# Side-chain chemistry at an antibody interface with a Leptospira ferredoxin-type protein

The site on this Leptospira 2Fe-2S ferredoxin-type domain-containing protein posed a problem of mixed chemistry. Acidic and basic side chains lay among exposed aromatic and aliphatic groups, mostly on loops, and an antibody Fv had to accommodate them all. All structures and binding outcomes here were predicted from models of the complex, not measured.

Target sequence: MGFKIHFPDLKRNIEVEDQETILDSSLNAGIDLAYSCRFGRCGVCKILLLSGKVEHLSLGKFSLTGEEKEEGFILACRSVPLSDLILPWTKKSPGNKS

Starting Fv: VH: QVQLVESGGGVVQPGRSLRLSCAASGFTFSKSDMHWVRQAPGKGLEWVAIIFRIGGDKYYADSVKGRFTISRDNSKNTLHLQMNSLRAEDTAIYYCARTPYSSDYRYLYDAMDVWGQGTTVTVSS VL: QSVLTQPPSVSEAPRQRVTISCSGSSSDTEIDSVNWYQQFPGKAPKLLIYYDSNRLSGVSDRFSGSKSGTSASLAISGLQSEDEAYYYCAAIISSVPGYVFGGGTKLTVL

Folding the sequences together gives this model.
Amino acid sequence: MGFKIHFPDLKRNIEVEDQETILDSSLNAGIDLAYSCRFGRCGVCKILLLSGKVEHLSLGKFSLTGEEKEEGFILACRSVPLSDLILPWTKKSPGNKS
Amino acid sequence: QVQLVESGGGVVQPGRSLRLSCAASGFTFSKSDMHWVRQAPGKGLEWVAIIFRIGGDKYYADSVKGRFTISRDNSKNTLHLQMNSLRAEDTAIYYCARTPYSSDYRYLYDAMDVWGQGTTVTVSS
Amino acid sequence: QSVLTQPPSVSEAPRQRVTISCSGSSSDTEIDSVNWYQQFPGKAPKLLIYYDSNRLSGVSDRFSGSKSGTSASLAISGLQSEDEAYYYCAAIISSVPGYVFGGGTKLTVL
């Protein structure tokens, strides 16, 4: 039993294998989500869930607060879909001047 | 039958290098995250390193970072640990272990369900 | 010693219940989902409990896991002599990169 993730900014749908994280499914499909530590510590993979539900695997304080969860943020490296999802995609450019 | 078998342990002098191998069989090796875990004589378990199944990212315990390199060859179903600049405190039994992707086990994301029997590394002058 | 603290040893009579604790070493240490391993002397560790409370297939229902806040517990009921082993908790924690094992607990069945 798997789910689908829609990325409207890319006009793409991908399938998520059962029990697979959003990050793993996206990387396997060639979608470059931002990430770094893969352990839920750094917060680089934090992304706004536009639609759907996830199971949060990580309970750590460092990277995703209760307030952020209420606002709809998830950690892509530590979240598993519980429904079909809609996620944003943006291309990140590190090191740019402000 | 799922199996992991380590090899390459031995006795080496401080400052030398050693390369461990772990042969996998009975499962789709490329669908597992792979770990090395060690246990010094009479001591507890210490996680050493992981290599992820997707993305190829590698992460290390602080005690070995910069000296050890984890790698995998999915075409040969093998995991490796290159150990450079060995120290006496690296003396241990080294286990390889997997974290599988499996729809049969909900929430088995950080757990190591299959372990090898270990290979012994002794660093002594 | 370990960032995840376990009692060094516990003991109890046959057919009784024992609990092994696992907690972070400071109040600032967050512990993610906890896994429990059993290790007999001279053998590789064996996974018992994953994600706080799930038993791996084939593990007796005498073993149970729980987590409350920053503390986790492994309970073993109906103790048998074959339960004598070392028991390790393991988790991702906020204060150390990667995975961490607890210091281990030797269980003696009296």

Numbering is sequential along each chain. Antibody residues are marked heavy or light, and all others belong to the target. Each variant was compared with the template, the best design up to that point.

## Variant 1

Light Ser94→Gly removed a CDR-L3 side chain that rested against Phe62. Predicted binding was weaker. The glycine only grazed Arg41, and light Asp32 lost its hydrogen bond to Ser58. These losses may have mattered in this particular sequence background.

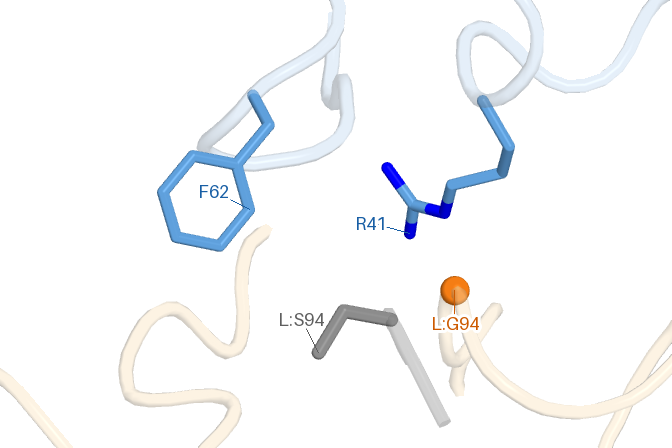
Light Ser94→Gly near target Arg41 and Phe62, with the old side chain gray, the new orange and target residues blue. Dashes in these pictures mark polar contacts in a single prediction; the description keeps to bonds found in a majority of the models.

## Variant 2

Heavy Gly55→Arg added a long side chain in CDR-H2, where glycine had scarcely reached Arg38. The mutation was predicted to improve binding and entered the template. The arginine lay against Leu27 and formed a salt bridge with target Asp32, probably benefiting from both its hydrocarbon stem and its charged tip.

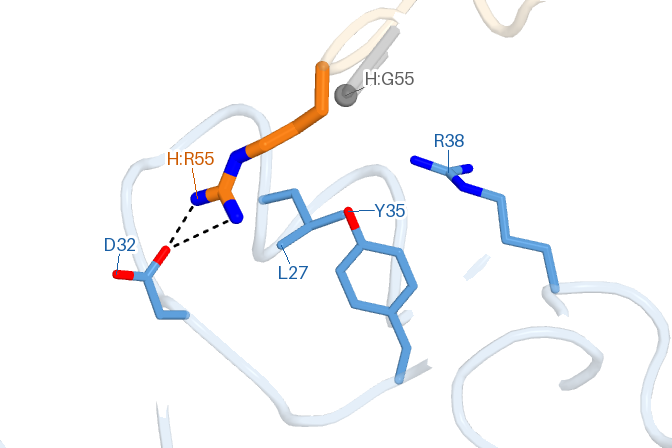
Heavy Gly55→Arg with target Leu27, Asp32, Tyr35 and Arg38.

## Variant 3

Heavy Arg53→Asn, heavy Tyr109→Leu and light Asp28→Gly were combined. The arginine had paired with Glu20 and Asp24, and the aspartate had brushed Phe62. The tyrosine, in CDR-H3, had hydrogen-bonded to Gln19 and contacted Leu57 and Val80.

By the model, this variant was less likely to bind. Neither asparagine nor glycine held a steady contact, while leucine met Thr21, Leu57 and Arg78. Lost charge pairing and poorer coverage of Gln19 and Val80 were both plausible causes.

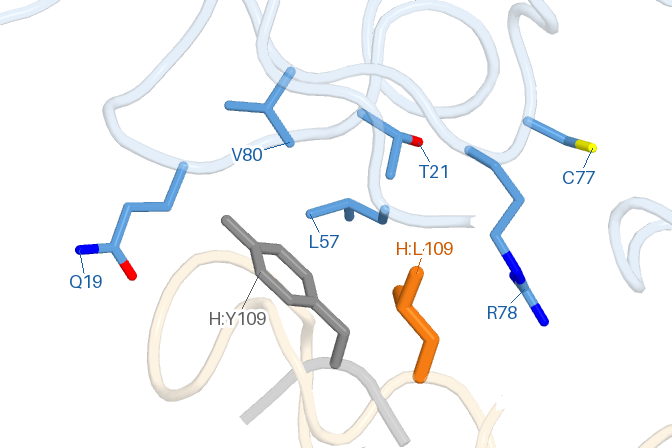
Heavy Tyr109→Leu with target Gln19, Thr21, Leu57, Arg78 and Val80.

## Variant 4

Heavy Tyr109→Arg replaced the same ring, and light Ser33→Asp altered a residue at the fringe of Leu57 and Arg78. Predicted binding was greatly reduced. The aspartate bonded to Ser58 and paired with Arg78, but the arginine retained only Leu57. A flexible cation was probably a poor substitute on this partly hydrophobic surface, although neither mutation was tested alone.

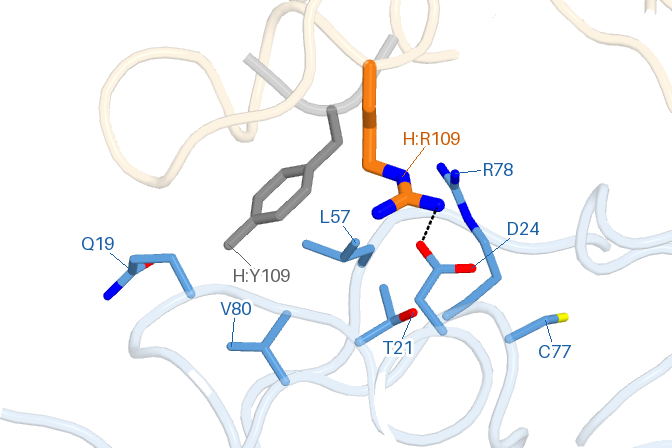
Heavy Tyr109→Arg with target Gln19, Leu57, Arg78 and Val80.

## Variant 5

Heavy Ile54→Val shortened a residue against the helix at Asp24 and Leu27. Heavy Arg55→Gly removed the link to Leu27 and target Asp32, and heavy Tyr107→Arg replaced a ring marginally touching Gln19 and Glu55.

Together they were expected to hurt. Valine preserved the helix contacts and the new arginine paired with Glu55, but glycine barely reached the target. Given variant 2, that reversion was the likeliest cause.

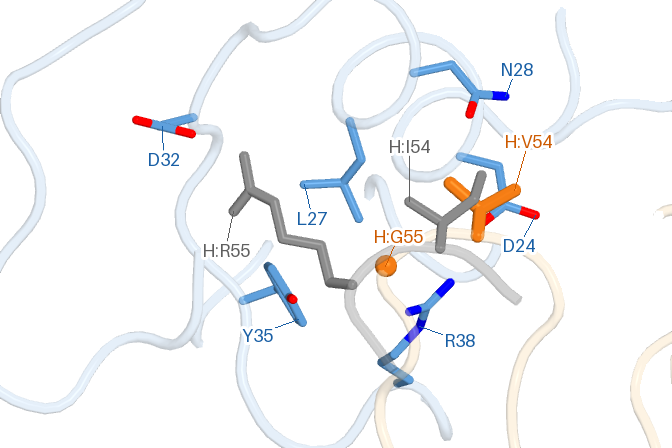
Heavy Ile54→Val and Arg55→Gly with target Asp24, Leu27, Asn28, Asp32 and Arg38.

## Variant 6

Heavy Arg106→Lys exchanged a cation lying against Gln19, and heavy Tyr109→Phe deleted the hydroxyl bonded to that residue. Predicted binding was essentially unchanged, and the template stayed. Lysine still touched Gln19, and phenylalanine covered Gln19, Leu57 and Val80. The ring thus seemed more important than its hydroxyl, though a new hydrogen bond from heavy Tyr107 to Glu55 may have compensated.

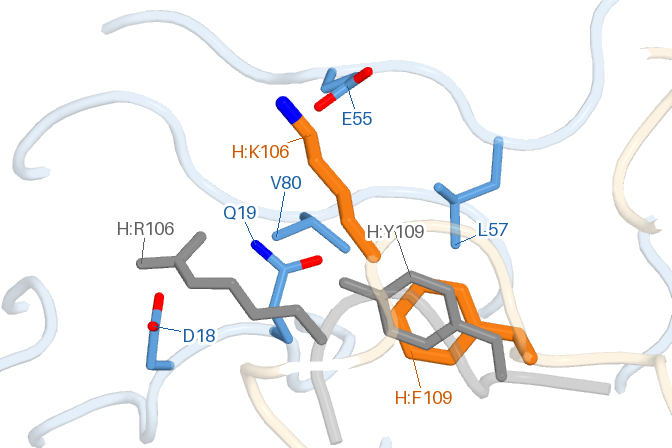
Heavy Tyr109→Phe and Arg106→Lys with target Asp18, Gln19, Glu55, Leu57 and Val80.

## Variant 7

This variant carried heavy Tyr101→Gly, light Tyr51→Asn and light Ile92→Arg. The heavy tyrosine had contacted Glu17 and Glu20, the light tyrosine Glu55 and Leu57, and the isoleucine Phe39. The combination was predicted to impair binding severely. Glycine and asparagine made no lasting contacts, while arginine kept Phe39 but approached Arg78. Lost aromatic surface and charge repulsion could both have contributed.

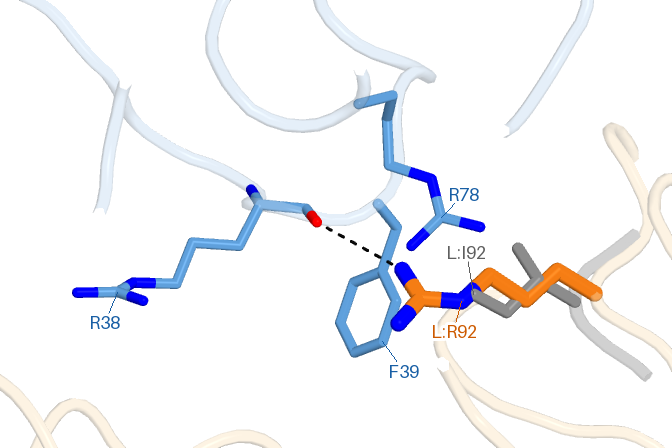
Light Ile92→Arg with target Arg38, Phe39 and Arg78.

## Variant 8

Heavy Tyr109→Ile removed the ring over Gln19, Leu57 and Val80, and heavy Asp110→Phe removed the partner of Arg78. Light Asp32→Glu lengthened a CDR-L1 residue bonded to Ser58 and the Leu59 backbone.

Predicted binding weakened. Isoleucine touched only Arg78, phenylalanine met Phe39, and glutamate kept Ser58 while reaching Gly60 and Phe62. The new contacts apparently did not make up for the original ring and salt bridge.

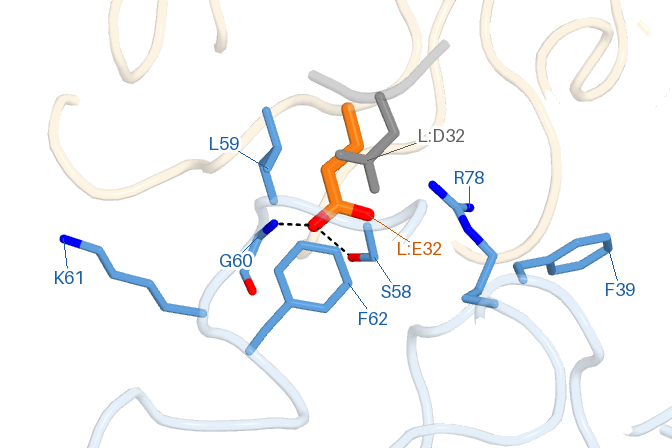
Light Asp32→Glu with target Ser58, Leu59, Gly60 and Phe62.

## Variant 9

Heavy Arg55→Asn and heavy Asp110→Arg replaced the salt-bridge partners of target Asp32 and Arg78, respectively. The model made this variant far less likely to bind. Asparagine hydrogen-bonded to Tyr35. The arginine reached Phe39 and the Arg38 backbone, but sat near that residue's positive charge. Trading complementary charges for repulsion probably explained the decline.

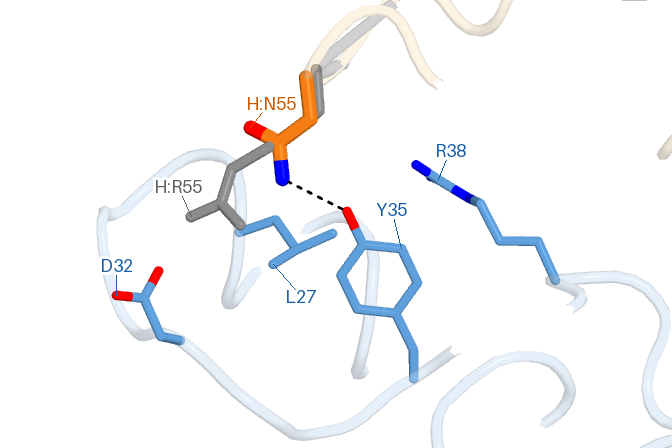
Heavy Arg55→Asn with target Leu27, Asp32, Tyr35 and Arg38.

## Variant 10

Heavy Ser102→Lys and light Pro97→Asp introduced charges at positions that had only skimmed Gln19 and Arg41, respectively. Predicted binding was stronger, and both mutations joined the template. The aspartate formed a salt bridge with Arg41, whereas the lysine merely brushed Asp18. The bridge was the more visible explanation, but a cation near the acidic loop may also have helped.

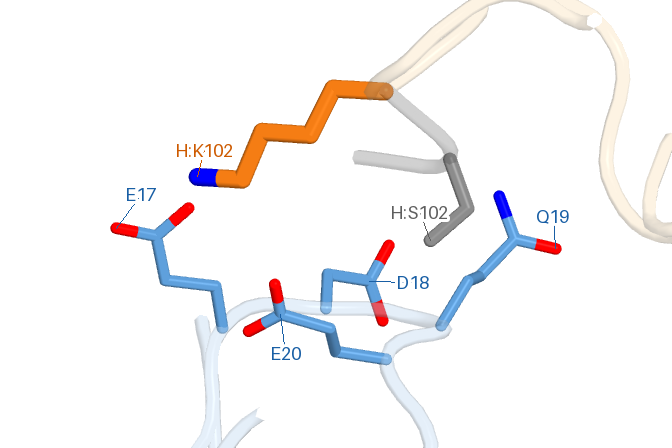
Heavy Ser102→Lys with target Glu17, Asp18, Gln19 and Glu20.

## Variant 11

Heavy Ile54→Val, light Ile93→Val and light Ser94→Gly each trimmed a side chain. The heavy isoleucine had contacted Asp24, Leu27 and Asn28, the light isoleucine nothing consistently, and the serine Phe62.

Predicted binding improved, and this variant became the template. Heavy Val54 kept the helix contacts, light Val93 remained unengaged, and glycine grazed Arg41. Elsewhere, the backbones of heavy Lys102 and Tyr105 gained hydrogen bonds to Gln19. Local contacts did not explain the gain, and the contrast with variant 1 suggested that the glycine's effect depended on context.

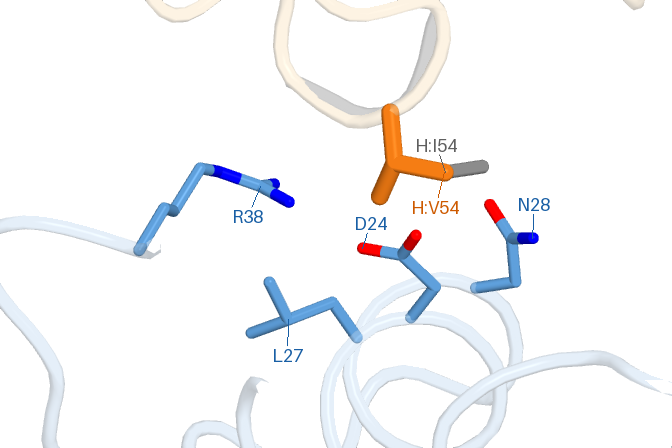
Heavy Ile54→Val with target Asp24, Leu27, Asn28 and Arg38.

## Variant 12

Heavy Arg53→Lys, Tyr59→His and Arg106→Lys were introduced together. Heavy Arg53 had paired with Glu20, and heavy Arg106 by now with Asp18. The tyrosine had bonded to the Ser36 backbone and covered Cys37, Arg38 and Phe39.

The set was expected to hurt substantially. Heavy Lys53 paired with Asp24 instead, histidine lost Arg38, and heavy Lys106 hardly touched Gln19. The recently gained backbone bonds to Gln19 also vanished. Preserving charge or aromaticity was apparently insufficient without matching geometry.

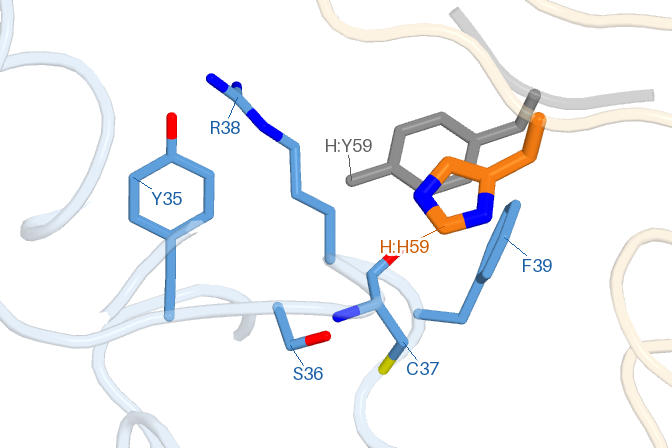
Heavy Tyr59→His with target Tyr35, Ser36, Cys37, Arg38 and Phe39.

## Variant 13

Heavy Asp110→Ser and light Asp32→Gly removed carboxylates that both paired with Arg78 in this template. The light aspartate had also bonded to Ser58. Predicted binding fell sharply. Serine made no stable contact and glycine only skimmed Ser58, so the loss of acidic partners for Arg78 was the probable cause.

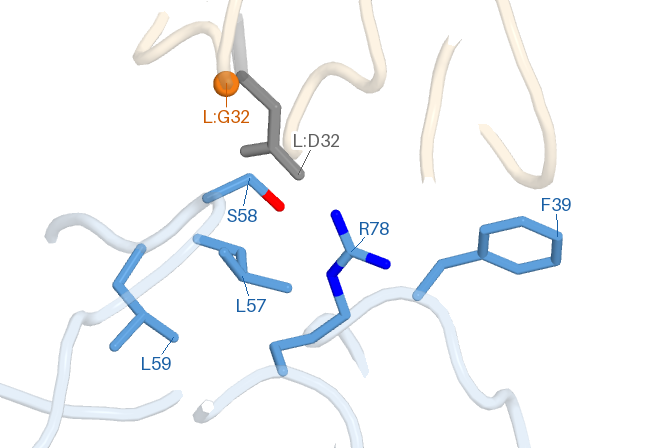
Light Asp32→Gly with target Leu57, Ser58, Leu59 and Arg78.

## Variant 14

Heavy Arg55→Ser alone replaced the side chain spanning Leu27 and target Asp32. The mutation was predicted to impair binding. Serine made only glancing contact with Leu27, Tyr35 and Arg38. Like glycine and asparagine, it presumably lacked the reach and charge suited to this position.

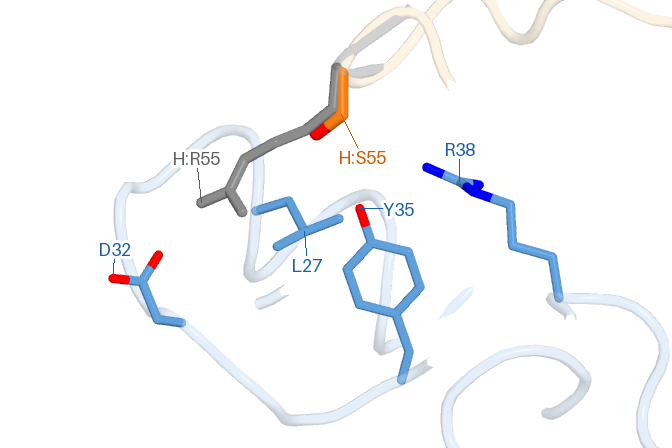
Heavy Arg55→Ser with target Leu27, Asp32, Tyr35 and Arg38.

## Variant 15

Heavy Tyr101→Thr removed a hydrogen-bond partner of Glu17, and heavy Arg106→Lys replaced the residue engaging Asp18 and Gln19. Predicted binding was reduced. Threonine had no steady contact, lysine lost the salt bridge, and backbone bonds to Gln19 disappeared. Either mutation could have been responsible. Lysine had been tolerated in variant 6, but the arginine then had no salt bridge to lose.

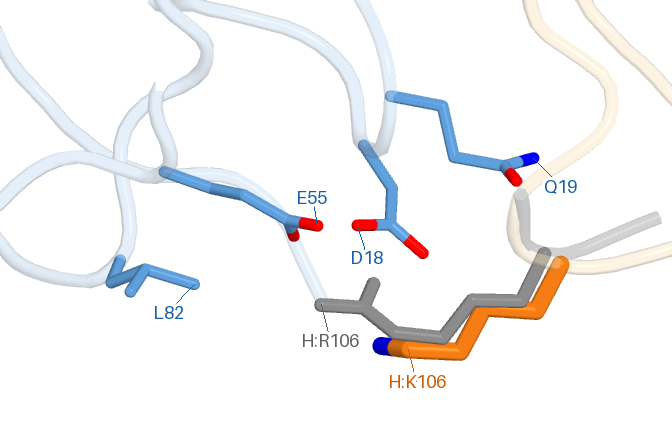
Heavy Arg106→Lys with target Asp18, Gln19, Glu55 and Leu82.

## The final design and what the target favored

Variant 11 was the best overall, with a confidently modelled interface and much stronger predicted binding than the starting Fv. It carried heavy Ile54→Val, Gly55→Arg and Ser102→Lys, together with light Ile93→Val, Ser94→Gly and Pro97→Asp.

Final Fv: VH: QVQLVESGGGVVQPGRSLRLSCAASGFTFSKSDMHWVRQAPGKGLEWVAIIFRVRGDKYYADSVKGRFTISRDNSKNTLHLQMNSLRAEDTAIYYCARTPYKSDYRYLYDAMDVWGQGTTVTVSS VL: QSVLTQPPSVSEAPRQRVTISCSGSSSDTEIDSVNWYQQFPGKAPKLLIYYDSNRLSGVSDRFSGSKSGTSASLAISGLQSEDEAYYYCAAIVGSVDGYVFGGGTKLTVL

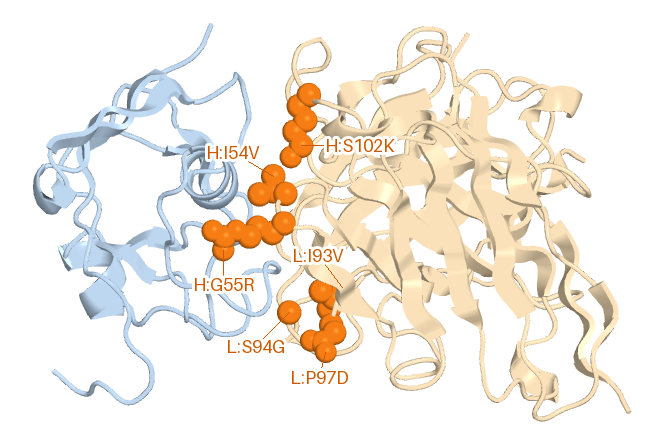
The final complex, with the target pale blue, the binder pale orange and side chains differing from the start as orange spheres.

The predictions favored charges matched to each patch of the target. The clearest case was heavy Arg55, reaching across Leu27 to target Asp32. Evidence from combined mutations supported heavy Arg53 and Arg106 facing Glu20 and Asp18, heavy Asp110 and light Asp32 facing Arg78, and light Asp97 facing Arg41.

The favored designs also kept an aromatic ring at heavy 109 over Gln19, Leu57 and Val80, tyrosines at heavy 59, heavy 101 and light 51, and a branched aliphatic residue at heavy 54. Heavy Phe52 and Asp57, never varied, engaged Arg38, while light Ile92 met Phe39. The predictions argued against shortening heavy 55, removing those rings, stripping carboxylates from around Arg78, or placing cations beside Arg38 or Arg78.